A surface rich in alanine and glycine poses an awkward chemical problem, because it offers a binder few side chains to grip. The site studied here, on 4a-hydroxytetrahydrobiopterin dehydratase from Paracoccus, combined such a surface, a helix near the C-terminus, with neighbouring loops and strands bearing charged and polar groups. The binder was a nanobody.

Target sequence: MNRLTAQKASAGVAQLDGWKVKDDTIMRRIKTRDFAEALRIANLAGEVAEQRNHHPEIRLGWGFCRITFTTHDAGGLTQADLDAAAALDAALAGG

Starting nanobody: QVQLQESGGGLVQAGGSLRLSCAASGTLVRDLTVGWYRQAPGKERELVAGITTRGVTVYADSVKSRFTISRDNAKNTVYLQMNSLKPEDTAVYYCAAYFRDDVSKHYWGQGTQVTVSS

All complexes were computer models, so both the structures and the binding outcomes were predicted rather than measured. Residues are numbered sequentially along each chain, not by an antibody scheme. Every swap was made in the nanobody, and each step was built on and compared with the best design so far, called the template.

## Step 1: positions 50 and 96

The first step combined p.Gly50Gln in CDR2 with p.Ala96Gly in CDR3. Gly50 had grazed the target's Ala90, while Ala96 had rested against its Ala93. Predicted binding was much weaker, and the model could not place the nanobody reliably. Glutamine may have crowded the helix, or glycine may have removed a useful methyl group, but the two effects could not be separated.

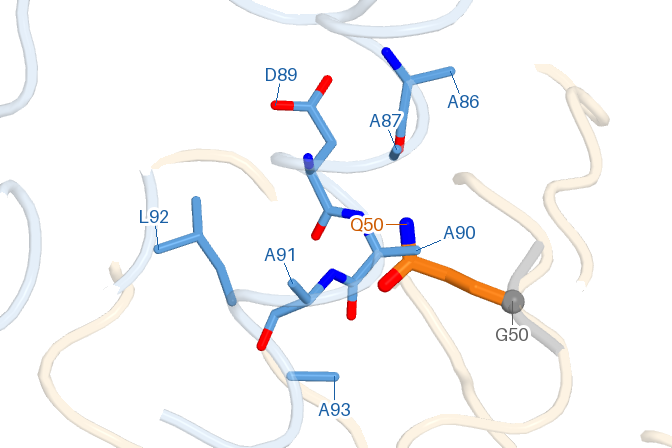
The p.Gly50Gln variant laid onto the template's pose near target Ala86 to Ala93, with the old side chain gray, the new one orange and target residues blue. Dashes in these pictures mark polar contacts in a single prediction; the text counts only contacts that most of the models share.

## Step 2: position 35

In CDR1, p.Gly35Tyr put an aromatic ring where glycine had only brushed the target's Ala93. The swap left predicted binding far weaker, with no trustworthy arrangement of the complex. The slight original contact probably marked a close fit with no room for a ring.

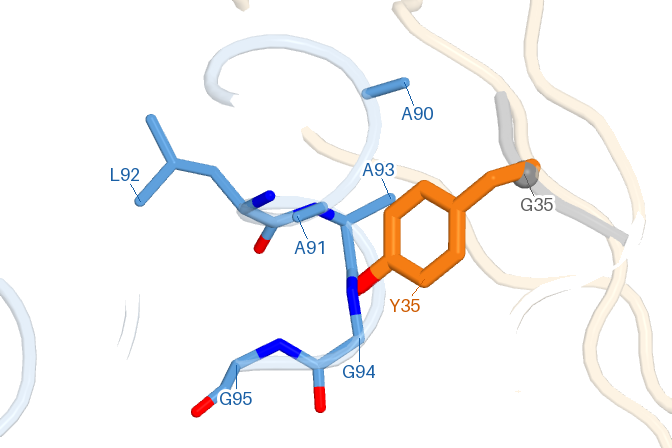
The p.Gly35Tyr variant laid onto the template's pose beside target Ala90 to Gly95.

## Step 3: position 97

Ala97 of CDR3, changed by p.Ala97Asn, had also made only marginal contact with the target's Ala93. Predicted binding weakened sharply, and the complex became uncertain. So faint a contact hardly explained the loss, though a larger, polar residue might have disturbed the base of the loop.

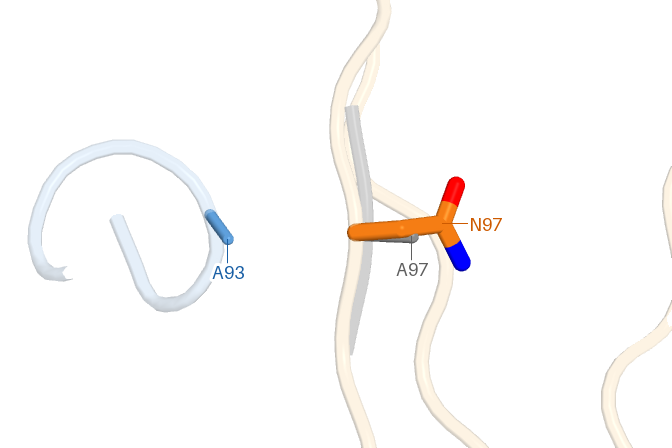
The p.Ala97Asn swap with target Ala93.

## Step 4: position 104

The swap p.Ser104Lys lengthened a CDR3 residue that had lain against Arg33 in a target loop. This gave weaker predicted binding. Lysine kept the contact and also reached the target's Thr32, but its positive charge was probably unwelcome beside an arginine.

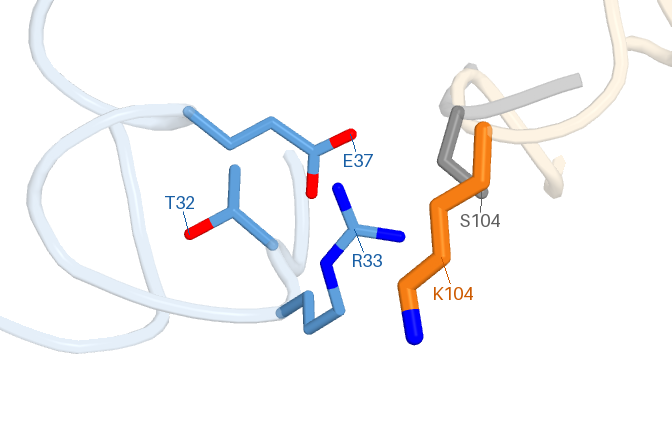
The p.Ser104Lys swap with target Thr32, Arg33 and Glu37.

## Step 5: position 96

With p.Ala96Tyr, a phenol ring replaced the methyl group that had sat on the target's Ala93. The variant was predicted to bind much more weakly and had no dependable placement. Two alanines in contact leave little space between their backbones, so the ring likely held the partners apart.

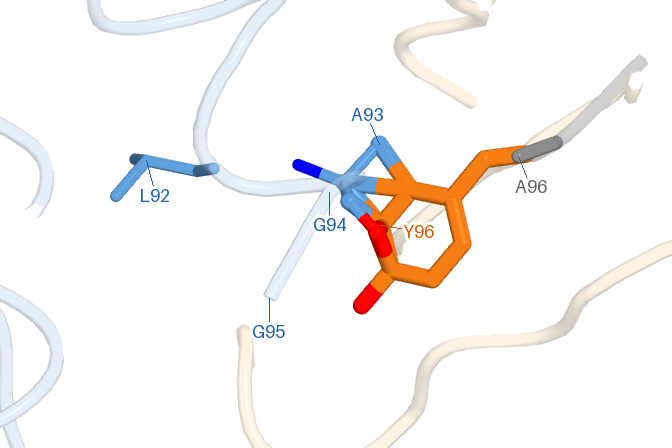
The p.Ala96Tyr swap with target Leu92 to Gly95.

## Step 6: position 54

In CDR2, Arg54 had leaned on the target's Gln15 and Asp17, and p.Arg54Ile made it branched and nonpolar. Predicted binding was weaker. Isoleucine touched both residues and the target's Leu16 as well, so the extra contact did not bring a better result. It may have suited the loop's shape, or the acidic neighbour, less well than arginine.

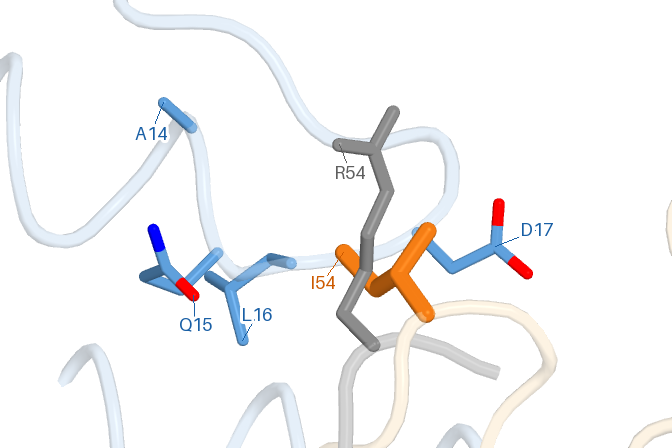
The p.Arg54Ile swap with target Ala14 to Asp17.

## Step 7: position 54

Next, p.Arg54Phe exchanged the same arginine, still against the target's Gln15 and Asp17, for an aromatic residue. Predicted binding was essentially unchanged. Phenylalanine touched only Gln15, while the binder's Ser104 gained a hydrogen bond to the target's Glu37. A positive charge at position 54 thus appeared dispensable.

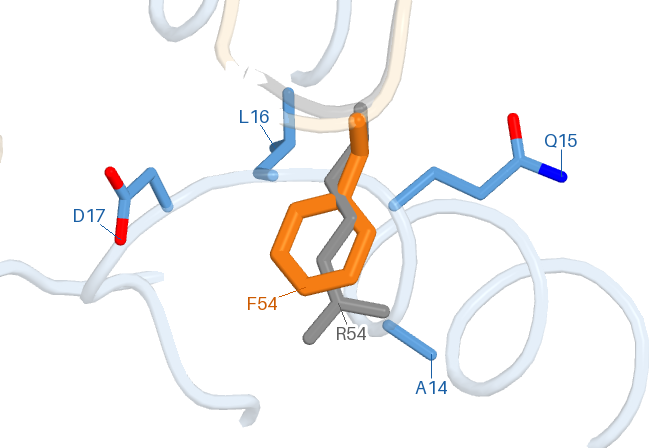
The p.Arg54Phe swap with target Ala14 to Asp17.

## Step 8: position 54

The swap p.Arg54Gly removed the side chain that had met the target's Gln15 and Asp17. Predicted binding became much stronger, and this design became the template.

Gly54 formed a backbone-to-backbone hydrogen bond with Gln15. In the same loop, Thr52 bonded to the Gln15 backbone and Val56 reached the target's Leu16. The bond from Ser104 to the target's Glu37 appeared too, although it had brought no net gain in step 7. Glycine allows backbone angles that are difficult for other residues, and it plausibly let CDR2 settle closer to the target.

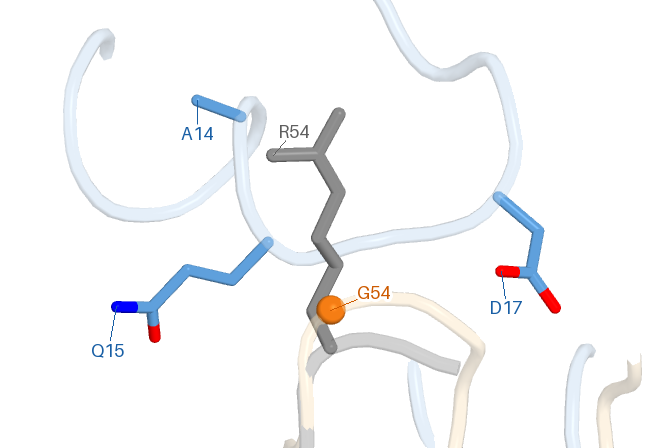
The p.Arg54Gly swap with target Ala14, Gln15 and Asp17.

## Step 9: position 100

Arg100 of CDR3 had formed a salt bridge with the target's Asp17 in the starting design. In the template it simply lay against Asp17, with its backbone hydrogen-bonded to the target's Arg28, and it was now changed by p.Arg100Pro. The result was stronger predicted binding, and the swap was carried forward.

Proline kept both contacts, so these did not explain the gain. Its ring may have stiffened the loop in a useful shape, and losing a positive charge near Arg28 may also have helped.

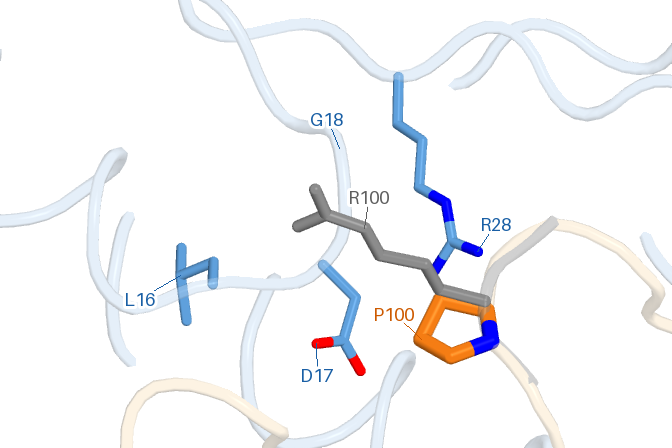
The p.Arg100Pro swap with target Leu16, Asp17, Gly18 and Arg28.

## Step 10: position 106

The swap p.His106Lys altered a CDR3 histidine that had hydrogen-bonded to the backbone of the target's Leu92 and touched its Gly95. Predicted binding stayed about level, and the template stood. Lysine preserved the bond, suggesting that either donor could serve. Contact with Gly95 disappeared, as did packing of the binder's Tyr98 and Val103 on the target's Asp89 and Ile41, respectively, at little apparent cost.

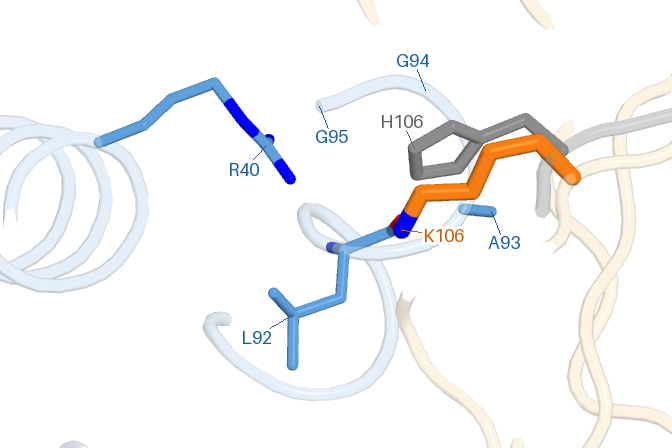
The p.His106Lys swap with target Arg40 and Leu92 to Gly95.

## Step 11: position 96

With p.Ala96Arg, a long, charged side chain replaced the alanine resting on the target's Ala93. Far weaker binding was predicted, and no credible complex emerged. Flexible arginine had fared as poorly as rigid tyrosine, which pointed to size as the shared problem.

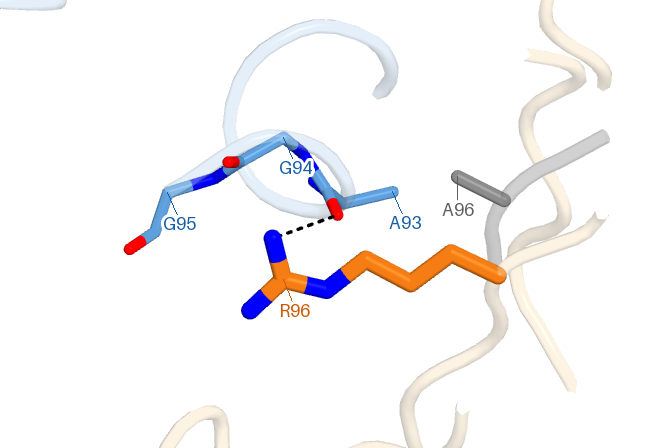
The p.Ala96Arg swap with target Ala93, Gly94 and Gly95.

## Step 12: positions 56 and 58

Two CDR2 valines were trimmed together by p.Val56Ala and p.Val58Ala. Val56 had contacted the target's Gln15 and Leu16, and Val58 its Ala86, Ala87 and Ala90. Predicted binding was stronger, and both swaps entered the template.

Ala56 lay against Gln15 and took over the backbone-to-backbone hydrogen bond from Gly54. Ala58 retained Ala86 and Ala87, while the framework's Leu47 picked up the target's Ala91. Smaller side chains may have allowed a closer seating, though this step alone could credit neither swap.

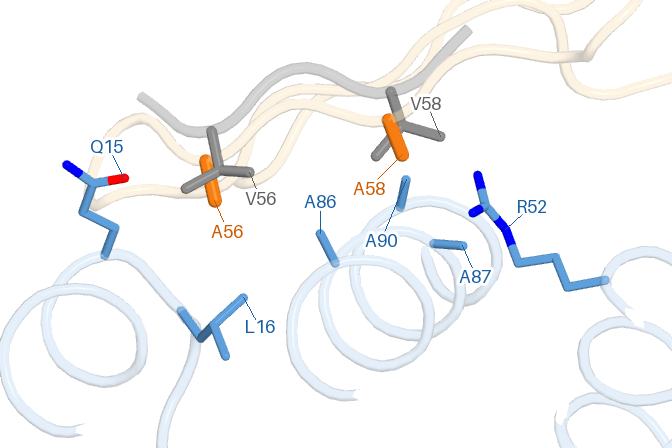
The p.Val56Ala and p.Val58Ala swaps with target Gln15, Leu16, Arg52, Ala86, Ala87 and Ala90.

## Step 13: position 106

The swap p.His106Lys was tried on the new template, where histidine touched only the target's Gly95. It made no appreciable difference to predicted binding and was not kept. Lysine bonded to the target's Leu92 backbone, but the binder's Tyr37 lost its bond to the target's Ala90 backbone, and the Tyr98 and Val103 contacts lost in step 10 lapsed again. Gains and losses seemed to cancel.

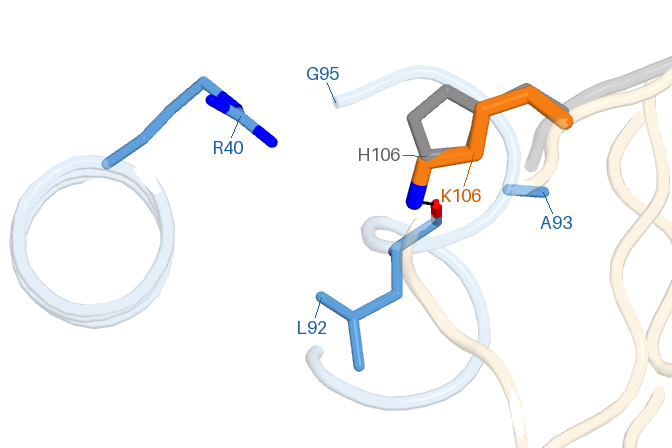
The p.His106Lys swap with target Arg40, Leu92, Ala93 and Gly95.

## Step 14: position 56

The reversal p.Ala56Val replaced the alanine that had touched the target's Gln15 and bonded to its backbone. Predicted binding weakened. Valine contacted the target's Gln15, Leu16 and Ala86, but the backbone bond shifted back to Gly54, and the binder's Tyr37 lost its bond to the target's Ala90.

Because Ala58 stayed in place, this step isolated a preference for alanine over valine at position 56, probably because it seated the loop better. The separate value of Ala58 remained unknown.

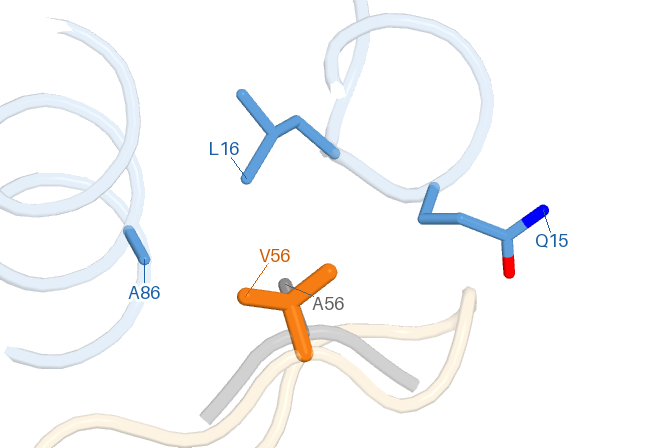
The p.Ala56Val swap with target Gln15, Leu16 and Ala86.

## Step 15: position 50

With p.Gly50Glu, an acidic side chain was added where glycine had skimmed the target's Ala90. Predicted binding was much weaker, and the nanobody's position was unresolved. Crowding against the helix would fit both this result and the glutamine variant of step 1. Repulsion from the target's nearby Asp89 could have added to the cost here.

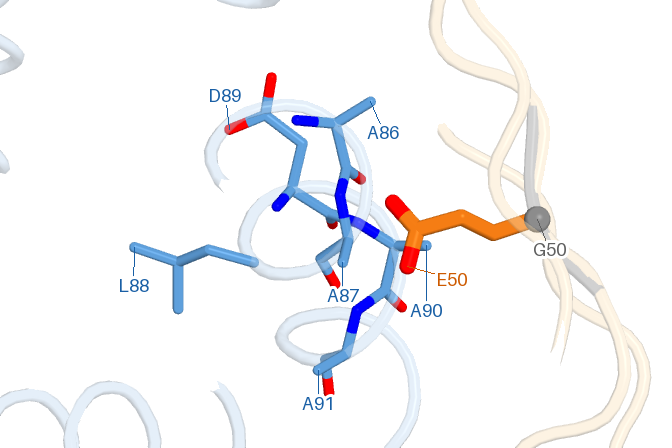
The p.Gly50Glu variant laid onto the template's pose beside target Ala86 to Ala91.

## Step 16: position 54

Gly54, now only lightly touching the target's Gln15 and Asp17, was changed by p.Gly54Ile. The swap greatly weakened predicted binding. Isoleucine lay against the target's Gln15 and Leu16, but Asp17 lost a hydrogen bond from the binder's Thr33, packing from Thr52 and a backbone bond from Thr53. Glycine's value therefore seemed to lie in letting its neighbours reach Asp17.

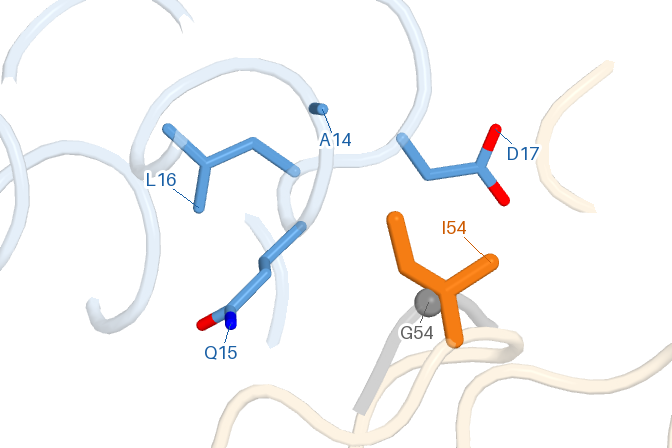
The p.Gly54Ile swap with target Ala14 to Asp17.

## Step 17: positions 56 and 98

This step paired p.Ala56Gly with p.Tyr98Phe. Ala56 had touched the target's Gln15 and bonded to its backbone. Tyr98 of CDR3 had covered the target's Asp89, Leu92 and Ala93 and hydrogen-bonded to the Asp89 backbone. Together the swaps made predicted binding far weaker.

Gly56 kept the backbone bond but lost the packing, while Phe98 retained only Leu92 and Ala93. New contacts, from the binder's Thr52 to the target's Leu16 and from Val103 to its Glu37 and Arg40, did not compensate. The missing hydroxyl, the missing methyl or both could have been responsible.

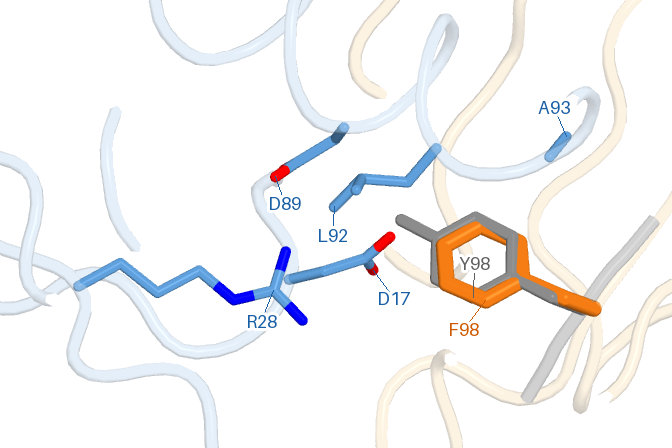
The p.Tyr98Phe swap with target Asp17, Arg28, Asp89, Leu92 and Ala93.

## What the predictions favored

The best design was the template from step 12, carrying p.Arg54Gly, p.Val56Ala, p.Val58Ala and p.Arg100Pro. Its interface was modelled with confidence, and its predicted binding was much stronger than that of the starting nanobody.

Final nanobody: QVQLQESGGGLVQAGGSLRLSCAASGTLVRDLTVGWYRQAPGKERELVAGITTGGATAYADSVKSRFTISRDNAKNTVYLQMNSLKPEDTAVYYCAAYFPDDVSKHYWGQGTQVTVSS

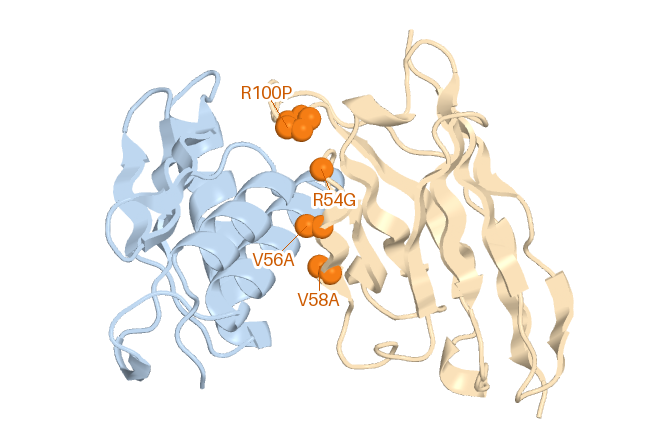
The whole final complex, with the target pale blue, the binder pale orange and side chains that differ from the start shown as orange spheres.

Along the target's C-terminal helix, the predictions favored small binder residues: glycine at 35 and 50, and alanine at 96 and 97. Every variant that enlarged one of these fared much worse. Around them, the binder's Leu47, Ala58 and Trp108 supplied packing, while Tyr37 and Tyr98 both packed and hydrogen-bonded to the target's backbone. Of these larger residues, only Tyr98 was changed, and never alone.

Facing the target's Gln15 to Asp17, the predictions favored glycine at binder position 54 and alanine at 56, with Thr33, Thr52 and Thr53 providing hydrogen bonds. In CDR3, proline was preferred to arginine at 100, Val103 covered the target's Ile30 and Ile41, and position 106 accepted histidine or lysine. The choices to avoid were added bulk against the helix, branched side chains at 54 and 56, and lysine at 104 beside the target's Arg33.